# A nanobody against a DUF6970 domain-containing protein

An arginine on a loop near the N-terminus is the landmark of this site on a DUF6970 domain-containing protein from Bacteroidota. Beside it lie a helix and a strand that mix basic and nonpolar side chains. However plausible they seem, the structures and binding effects described here are computed predictions, not measurements.

Target sequence: MLESDTTARPQWLKQRIATVLAERKRNPITRILRYTYGGQTVYYISAPCCDQYSNVFDTKGKLICQPDGGITGKGDGKCPDFDKNKTNEKLVWQDPR

Starting nanobody: QVQLVESGGGLVQAGGSLRLSCAASGRTDSIFSMGWFRQAPGKERDIVAAIEIESGKTYYADSVKGRFTISRDNAKNTVYLQMNSLKPEDTAVYYCNALVDDEDNDVYRVSWGQGTQVTVSS

Predicted starting complex, target first:
């Protein structure tokens, strides 16, 4: 059992999940994963489509970076070390449609 | 866990009304959103309406705005879908769903009901 964090179940993330499910199913389907990165808990949300970016948010819902996606597939360049340095991967939600 | 039972479906003439109910049981304190989806034969399961439990914020598909209303009875963990001005295009199996914060397993889940048929004849 992991130690409970007051930000482990943030309301912004629940609202995001509700919003995604209230929209038409995306292709590929939305996945939300939690990681440790840069000494903090972060949430990775997969790109909504195609050439769009995946997003990494802190526990308060502030965008940190877009580590992949875009035309090049290389994201926004702000966290090129994300894949190398992310740890403690947990899939916390996947659109079941 | 969370179980959902839909009721209220049936056959109705175009222009008519129906009211669907979805009763939640089990660990209902873990539910943070409830809603309705529908699926016609050969089509994907599409959003109809949803309501966030704490905020009361509602969502509607464009195709049903002004005709359908989602509401909930917080005392009974039940959501309703009032469907007015029904059209043959509304014919589908209607599924209730619940978004669940599964703290024990540290994940979020979607629970689905078994569905109720709504058929709108011209």
């Amino acid at each position: 059992m992991l130690e409970s964090d007051t930000t482990a179940r943030p309301q912004w993330l629940k609202q995001r999940i509700a919003t995604v499910l209230a929209e038409r199913k995306r292709n590929p389907i939305t996945r939300i994963l939690r990681y440790t990165y840069g000494g903090q808990t972060v949430y990775y949300i997969s790109a909504p489509c195609c050439d769009q970016y995946s997003n990494v948010f802190d526990t308060k819902g502030k965008l940190i970076c877009q580590p992949d996606g875009g035309i090049t597939g290389k994201g926004d360049g702000k966290c090129p070390d994300f894949d190398k340095n992310k740890t403690n991967e947990k899939l916390v939600w996947q659109d079941p449609r | 866990q969370v179980q959902l039972v839909e009721s209220g479906g049936g056959l109705v003439q175009a222009g008519g009304s129906l009211r669907l109910s979805c009763a939640a049981s089990g660990r209902t304190d873990s539910i943070f959103s409830m809603g309705w989806f529908r699926q016609a034969p050969g089509k994907e399961r599409d959003i109809v309406a949803a309501i966030e439990i704490e905020s009361g914020k509602t969502y509607y598909a464009d195709s049903v705005k002004g005709r359908f209303t989602i509401s909930r009875d917080n005392a009974k963990n039940t959501v309703y879908l009032q469907m007015n001005s029904l059209k043959p295009e509304d014919t589908a199996v209607y599924y209730c769903n619940a978004l669940v914060d599964d703290e024990d397993n540290d994940v979020y889940r979607v629970s689905w009901g078994q569905g109720t048929q709504v058929t709108v004849s011209s």

Residues are numbered sequentially along each chain, not by an antibody scheme. In the starting model, the nanobody's CDR3 loop meets the arginine, R9, and reaches both helix and strand, while CDR1, CDR2 and part of the framework lie along the helix. Each variant is made from, and compared with, the best design so far, called the baseline. Mutations are always in the binder.

1. The Y108W variant is predicted to be a far worse binder than the baseline. In CDR3, Y108 lies against target L13, K14, I17, V92 and W93, and its backbone hydrogen-bonds to that of V92. With tryptophan, no reliable complex emerges, perhaps because the larger ring fits poorly between helix and strand. Tyrosine stays.

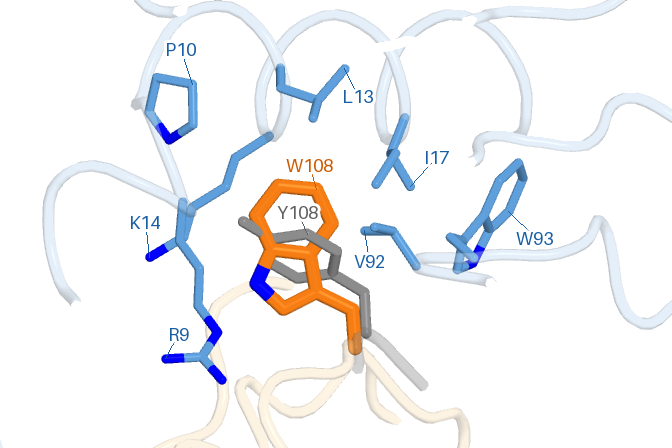
Y108W beside target R9, L13, K14, I17, V92 and W93, with the old side chain gray, the new one orange and target residues blue. Only one of the repeated predictions is pictured each time, with dashes for its possible hydrogen bonds; some don't hold up in repeat predictions, and the text doesn't count them.

2. The D106E variant, modelled with the target, seems to bind about as well as the baseline. The CDR3 aspartate forms salt bridges with target R9 and R34 and rests against K90. The longer glutamate keeps the bridge to R34 and meets R9 through a backbone hydrogen bond. Either acid apparently suits this basic patch, and the mutation is not adopted.

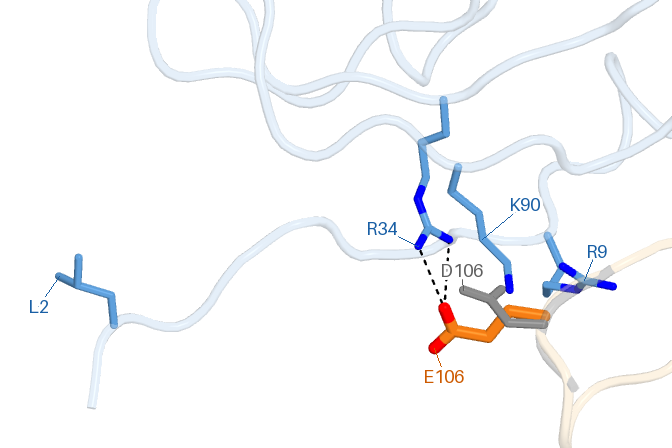
D106E with target R9, R34 and K90.

3. Consider V107M, which is predicted to help binding. The CDR3 valine only grazes target K90, L91 and V92. With methionine, the position makes a backbone hydrogen bond to target R9, and binder Y59 settles against target T19. A small adjustment of the pose may matter more here than the side chain itself. This variant becomes the baseline.

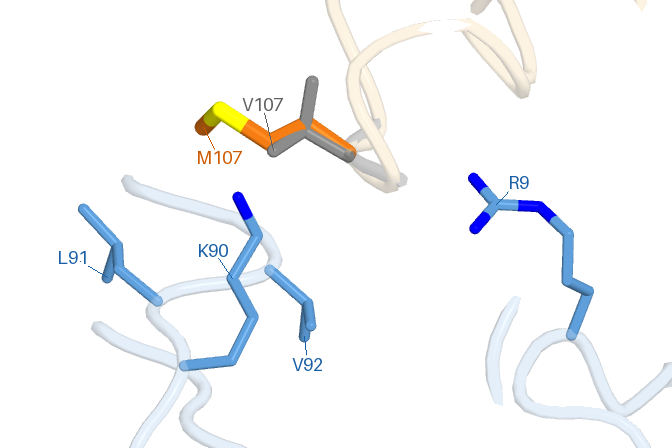
V107M with target R9, K90, L91 and V92.

4. Relative to the baseline, E52L makes the computed interaction stronger. The CDR2 glutamate lies against Q15 and A18 of the target helix, whereas leucine contacts A18 alone. An alanine methyl group offers nothing to a charge, so a nonpolar neighbour is probably the better match. L52 is carried forward with M107.

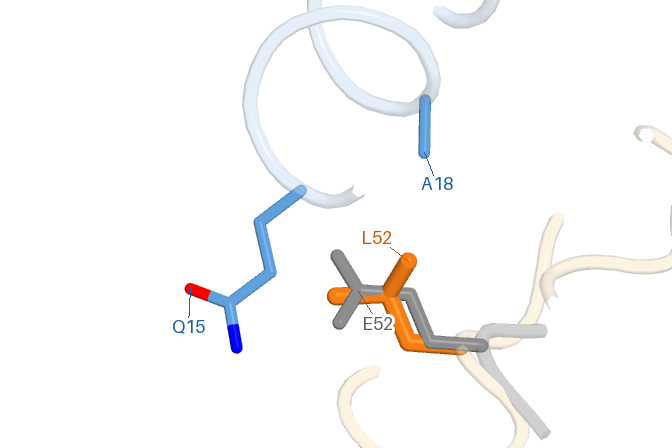
E52L with target Q15 and A18.

5. With L52W, D101Y and Y108D in place, the binder is predicted to fall far short of the baseline. The mutations add bulk beside target A18, remove the CDR3 acid that pairs with target R9 and K14, and put a charge where tyrosine met a largely nonpolar surface. The variant cannot be placed with confidence, and no single mutation can be blamed. All are discarded.

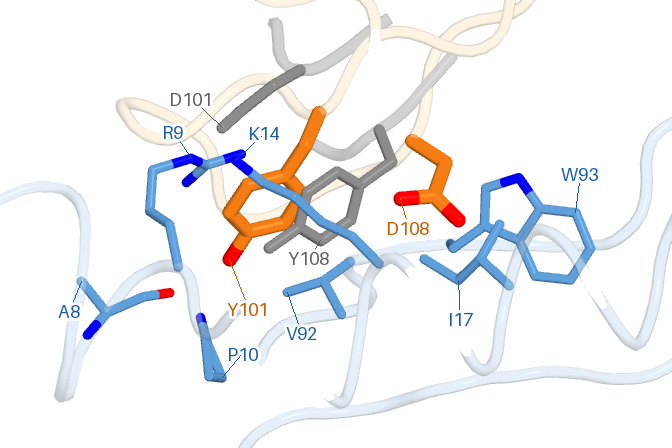
Y108D and D101Y laid onto the earlier design's pose, near target R9, K14, I17, V92 and W93.

6. The D102I variant looks, in prediction, like a much weaker binder than the baseline. D102, in CDR3, only brushes target R9, yet its replacement leaves no dependable binding mode. Direct contacts do not explain the loss. The aspartate, which may support the loop's shape or its overall negative charge, is retained.

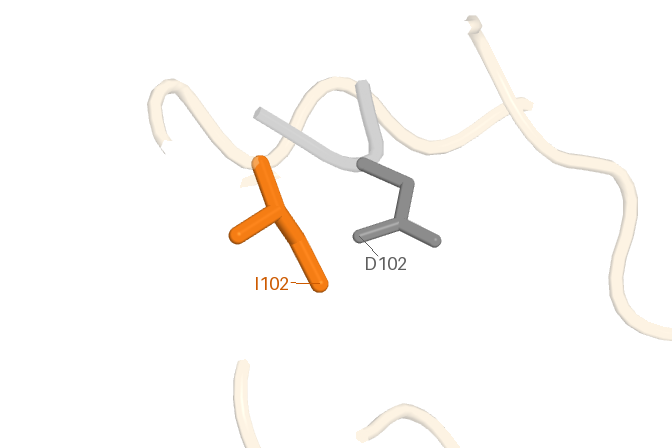
D102I, with no target residue close enough to be drawn.

7. Modelled in complex with the target, the D101W variant appears to bind far more weakly. D101 lies against target R9 and K14 and forms salt bridges with them. Tryptophan cannot pair with these charges, and the nanobody adopts a different pose in which W101 merely skims target L63. The acid probably helps fix the binder's orientation, and it stays.

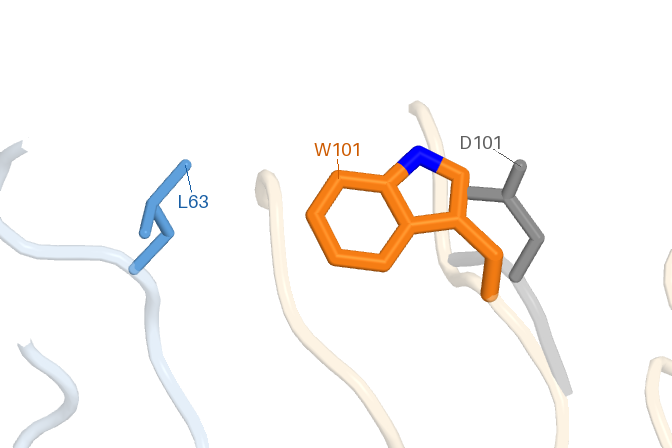
D101W near target L63, with the old binder laid onto the new pose.

8. Take F32S, a CDR1 mutation that is expected to hurt binding badly. Phenylalanine rests on target K14, which serine hardly reaches. Binder D106 also loses its contact with target K90, although binder F37 and M107 gain contacts with target R97 and V92, respectively. The hydrocarbon stem of K14 seems to need nonpolar cover. The baseline is unchanged.

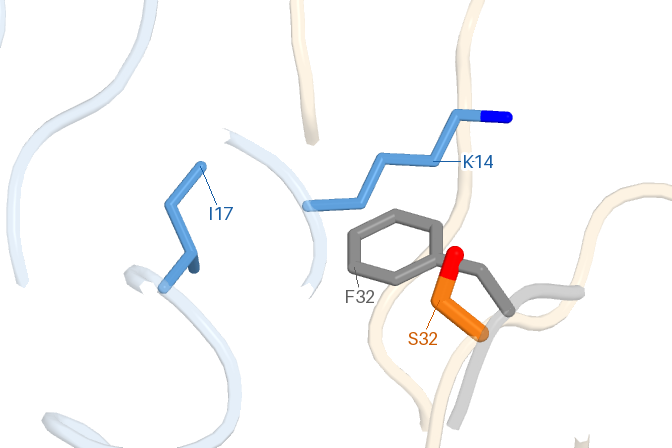
F32S with target K14 and I17.

9. Compared with the baseline, L52R makes the predicted interaction far weaker. Leucine sits against target A18, whereas the arginine variant finds no convincing pose. A long, positive side chain is plausibly a poor partner for a small nonpolar spot on an already basic site. Leucine is kept.

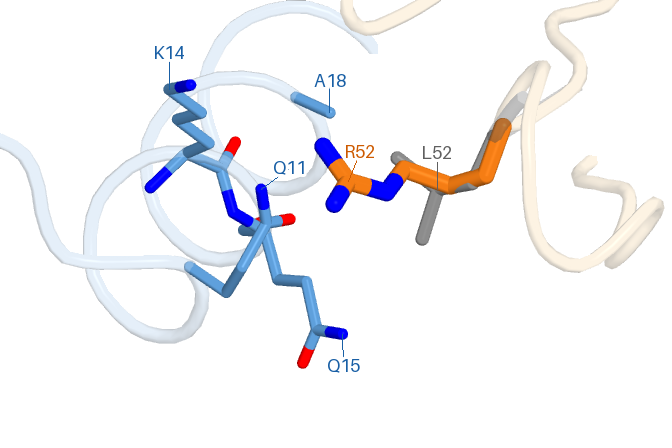
L52R laid onto the earlier design's pose, near target Q11, K14, Q15 and A18.

10. With M107V in place, the binder roughly matches the baseline in predicted binding. Methionine by now makes only glancing contact with target R9, K90, L91 and V92, and the restored valine lies against V92. The earlier advantage of methionine therefore seems to depend on context, and the contacts do not fully account for it. M107 remains.

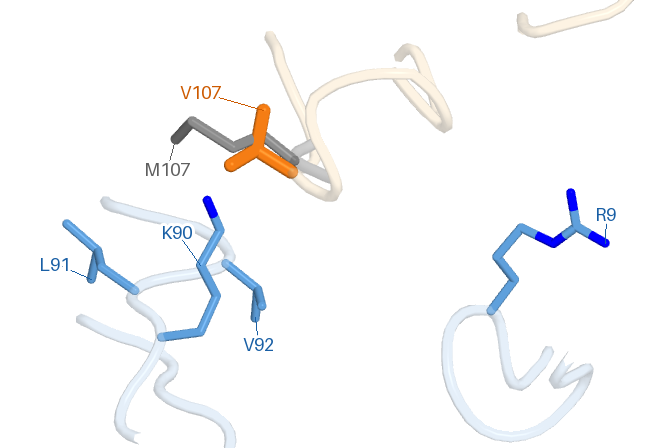
M107V with target R9, K90, L91 and V92.

11. The Y108W variant, now carrying L52 and M107, is predicted to be a far worse binder than the baseline. This time a complex is obtained, in which tryptophan keeps the tyrosine's contacts and adds target P10. Some contacts appear elsewhere, including a salt bridge from binder E103 to target R9, but binder L99, D106 and V110 lose target I17, K90 and L21, respectively. The larger ring may be accommodated at its neighbours' expense, and it is rejected.

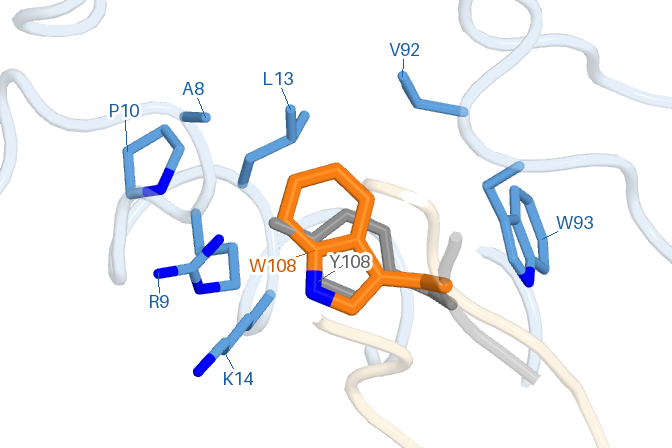
Y108W with target R9, P10, L13, K14, V92 and W93.

12. The Y59L variant, modelled with the target, seems little different as a binder. The CDR2 tyrosine hydrogen-bonds to target T19 and leans on A22, while leucine scarcely reaches A22. Losing these interactions at so little cost suggests that they contribute little. The baseline keeps Y59.

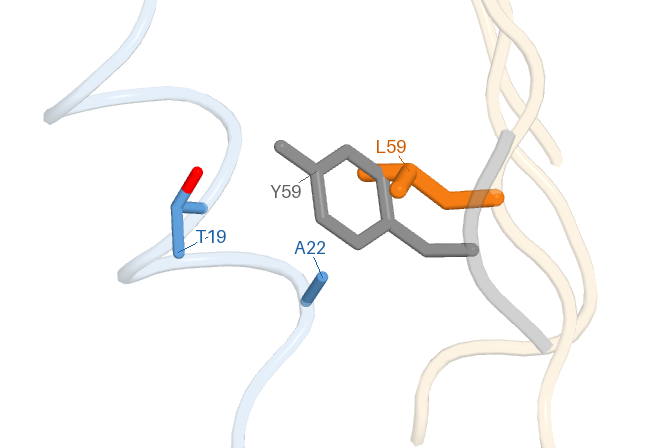
Y59L with target T19 and A22.

13. Now consider F32V, D106E and Y108L, which together are predicted to help binding greatly. V32 still covers target K14. E106 keeps the salt bridge to target R34 and touches T7, giving up the aspartate's links to R9 and K90. L108 retains the backbone hydrogen bond to target V92 and the contacts with R9, K14, I17 and W93, but no longer presses against L13 or V92. Elsewhere, binder F37, A50 and L99 gain target R97, A22 and W93, respectively, while binder D101 and E103 lie less closely against target R9. Smaller nonpolar side chains may let the whole surface seat better, but no mutation can be credited alone. All three enter the baseline.

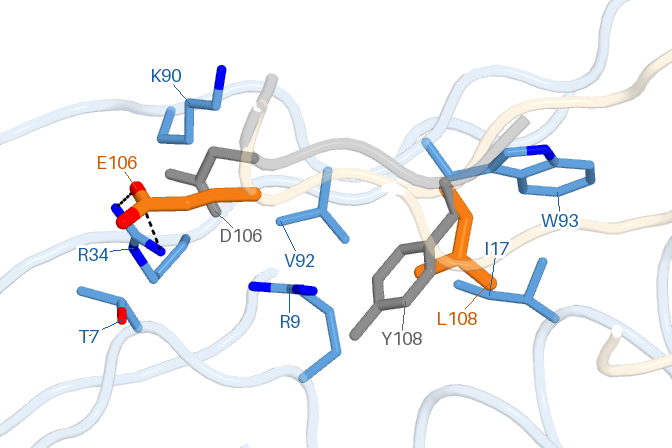
Y108L and D106E with target T7, R9, I17, R34, K90, V92 and W93.

14. Relative to this baseline, E106V makes the computed interaction far weaker. Glutamate touches target T7 and pairs with R34, whereas valine has no charge to offer, and the variant yields no trustworthy complex. The lost salt bridge is a likely cause, although a branched side chain could also disturb the loop. E106 stays.

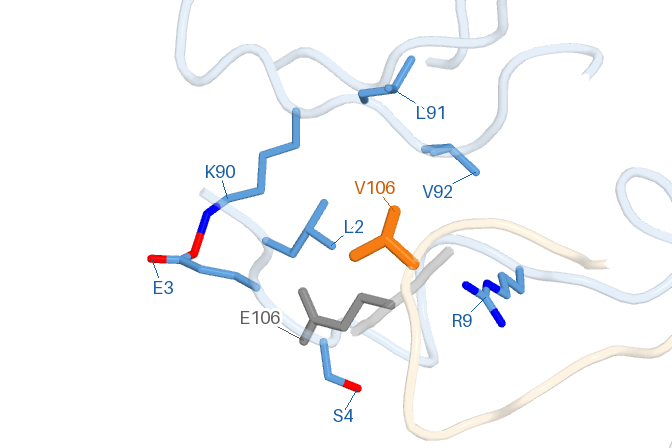
E106V with target L2, E3, S4, R9, K90, L91 and V92.

15. With E106G in place, the binder is expected to underperform the baseline by a wide margin. Glycine makes a backbone hydrogen bond to target R9 but loses T7 and the bridge to R34. Binder N105 also loses its backbone hydrogen bond to target K90, and binder L108 its contact with target K14. Since both valine and glycine fare badly, the missing carboxylate is the simplest explanation. The mutation is dropped.

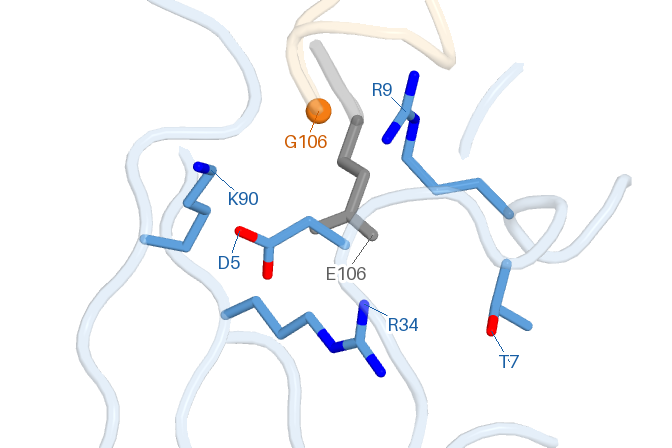
E106G with target T7, R9, R34 and K90.

16. The Y59F variant looks, in the model, like neither a better nor a worse binder than the baseline. Both rings lie against target T19 and A22, and the tyrosine makes no hydrogen bond to the target in this baseline. Its hydroxyl appears dispensable, in keeping with the tolerance for leucine. Y59 is left in place.

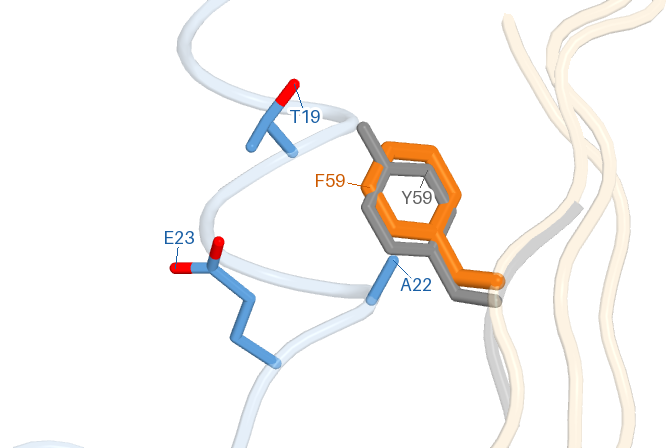
Y59F with target T19, A22 and E23.

17. Modelled in the complex, the L52Y variant appears to be a weaker binder. Tyrosine keeps the contact with target A18 and adds a hydrogen bond to T19. However, binder F37, A50 and Y59 lose their packing against target R97, A22 and T19, respectively. The larger ring may shift the binder on the helix, costing more than the new bond returns. L52 is retained.

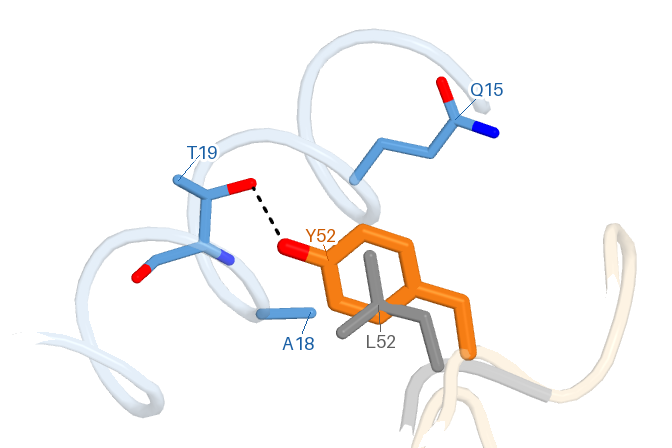
L52Y with target Q15, A18 and T19.

18. Take S33V, Y59F and E106H together, a combination predicted to hurt binding severely. In the baseline, S33 of CDR1 only grazes target A18, binder Y59 rests on the helix, and binder E106 pairs with target R34. The variant has no reliable pose. Because Y59F alone is neutral, and other losses of the acid are costly, E106H is the leading suspect, though S33V cannot be excluded. None is kept.

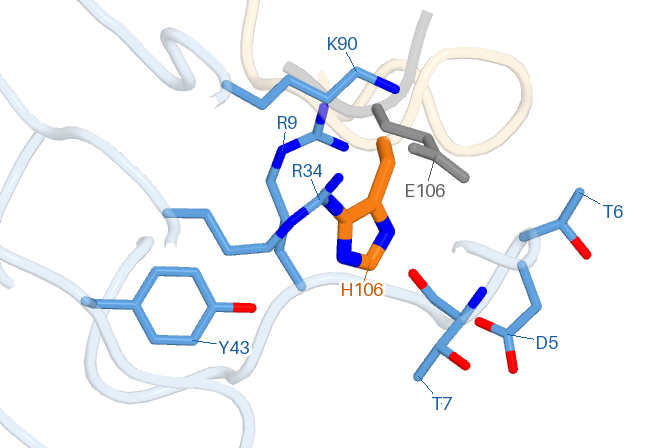
E106H with target T7, R9, R34, Y43 and K90.

19. Against the current baseline, D102I makes the predicted interaction far weaker. A complex is obtained here, and isoleucine, like aspartate, only brushes target R9. The changes lie elsewhere in CDR3: E106 loses its salt bridge to target R34, N105 its backbone hydrogen bond to target K90, and L99 its contact with target W93. Binder N105 and E106 make backbone hydrogen bonds to target R9 instead. This suggests that D102 helps position the rest of the loop, and it stays.

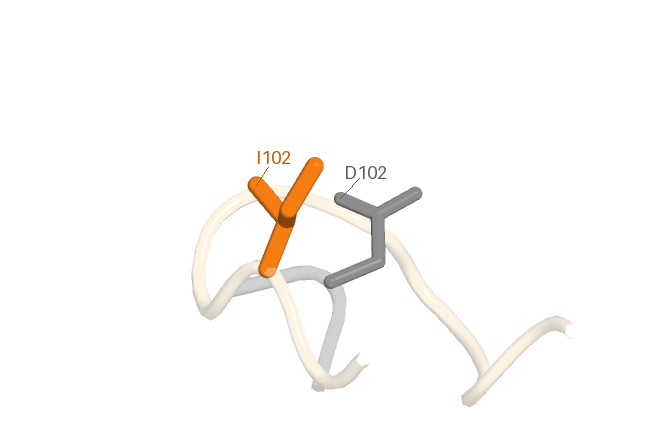
D102I, with no target residue near enough to appear.

The best design overall is variant 13, which differs from the start by F32V, E52L, D106E, V107M and Y108L. It is predicted to bind far better than the starting nanobody, and its interface is modelled with confidence.

Final nanobody: QVQLVESGGGLVQAGGSLRLSCAASGRTDSIVSMGWFRQAPGKERDIVAAILIESGKTYYADSVKGRFTISRDNAKNTVYLQMNSLKPEDTAVYYCNALVDDEDNEMLRVSWGQGTQVTVSS

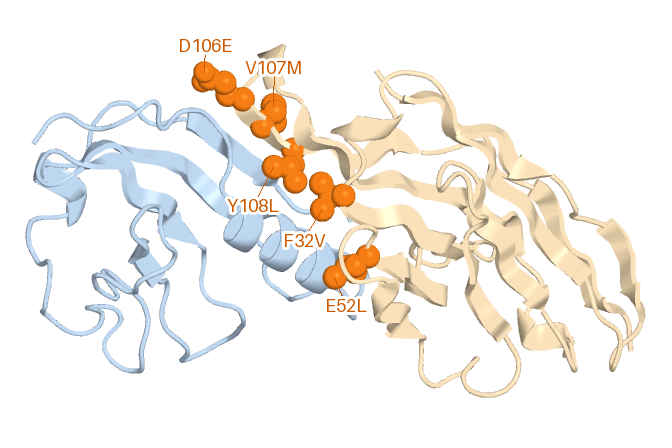
The whole final complex, with the target pale blue, the binder pale orange and the side chains that differ from the start as orange spheres.

The predictions favor a binder that meets this target's basic residues with acids. Binder D101 pairs with target R9 and K14, and an acid at position 106, either aspartate or glutamate, pairs with target R34. Binder D102 is worth keeping despite its slight contact, probably because it supports the loop. Framework E44 also bridges to target K25, though no variant tests it.

Along the helix and the adjoining strand, the models favor nonpolar side chains of moderate size: leucine at binder position 52 against target A18, nonpolar cover from position 32 over target K14, and leucine at 108 against target I17 and W93, with its backbone bonded to V92. The evidence for binder V32 and L108 comes only from their combination with E106. Binder F37, I47, A50, L99 and V110 extend this nonpolar surface but are untested, while positions 59 and 107 allow some variation.

The predictions disfavor removing the acids at binder positions 101, 102 and 106, placing serine at 32, putting a charge or a large ring at 52, and using tryptophan at 108. An added local contact is unlikely to help if it unseats the rest of the interface.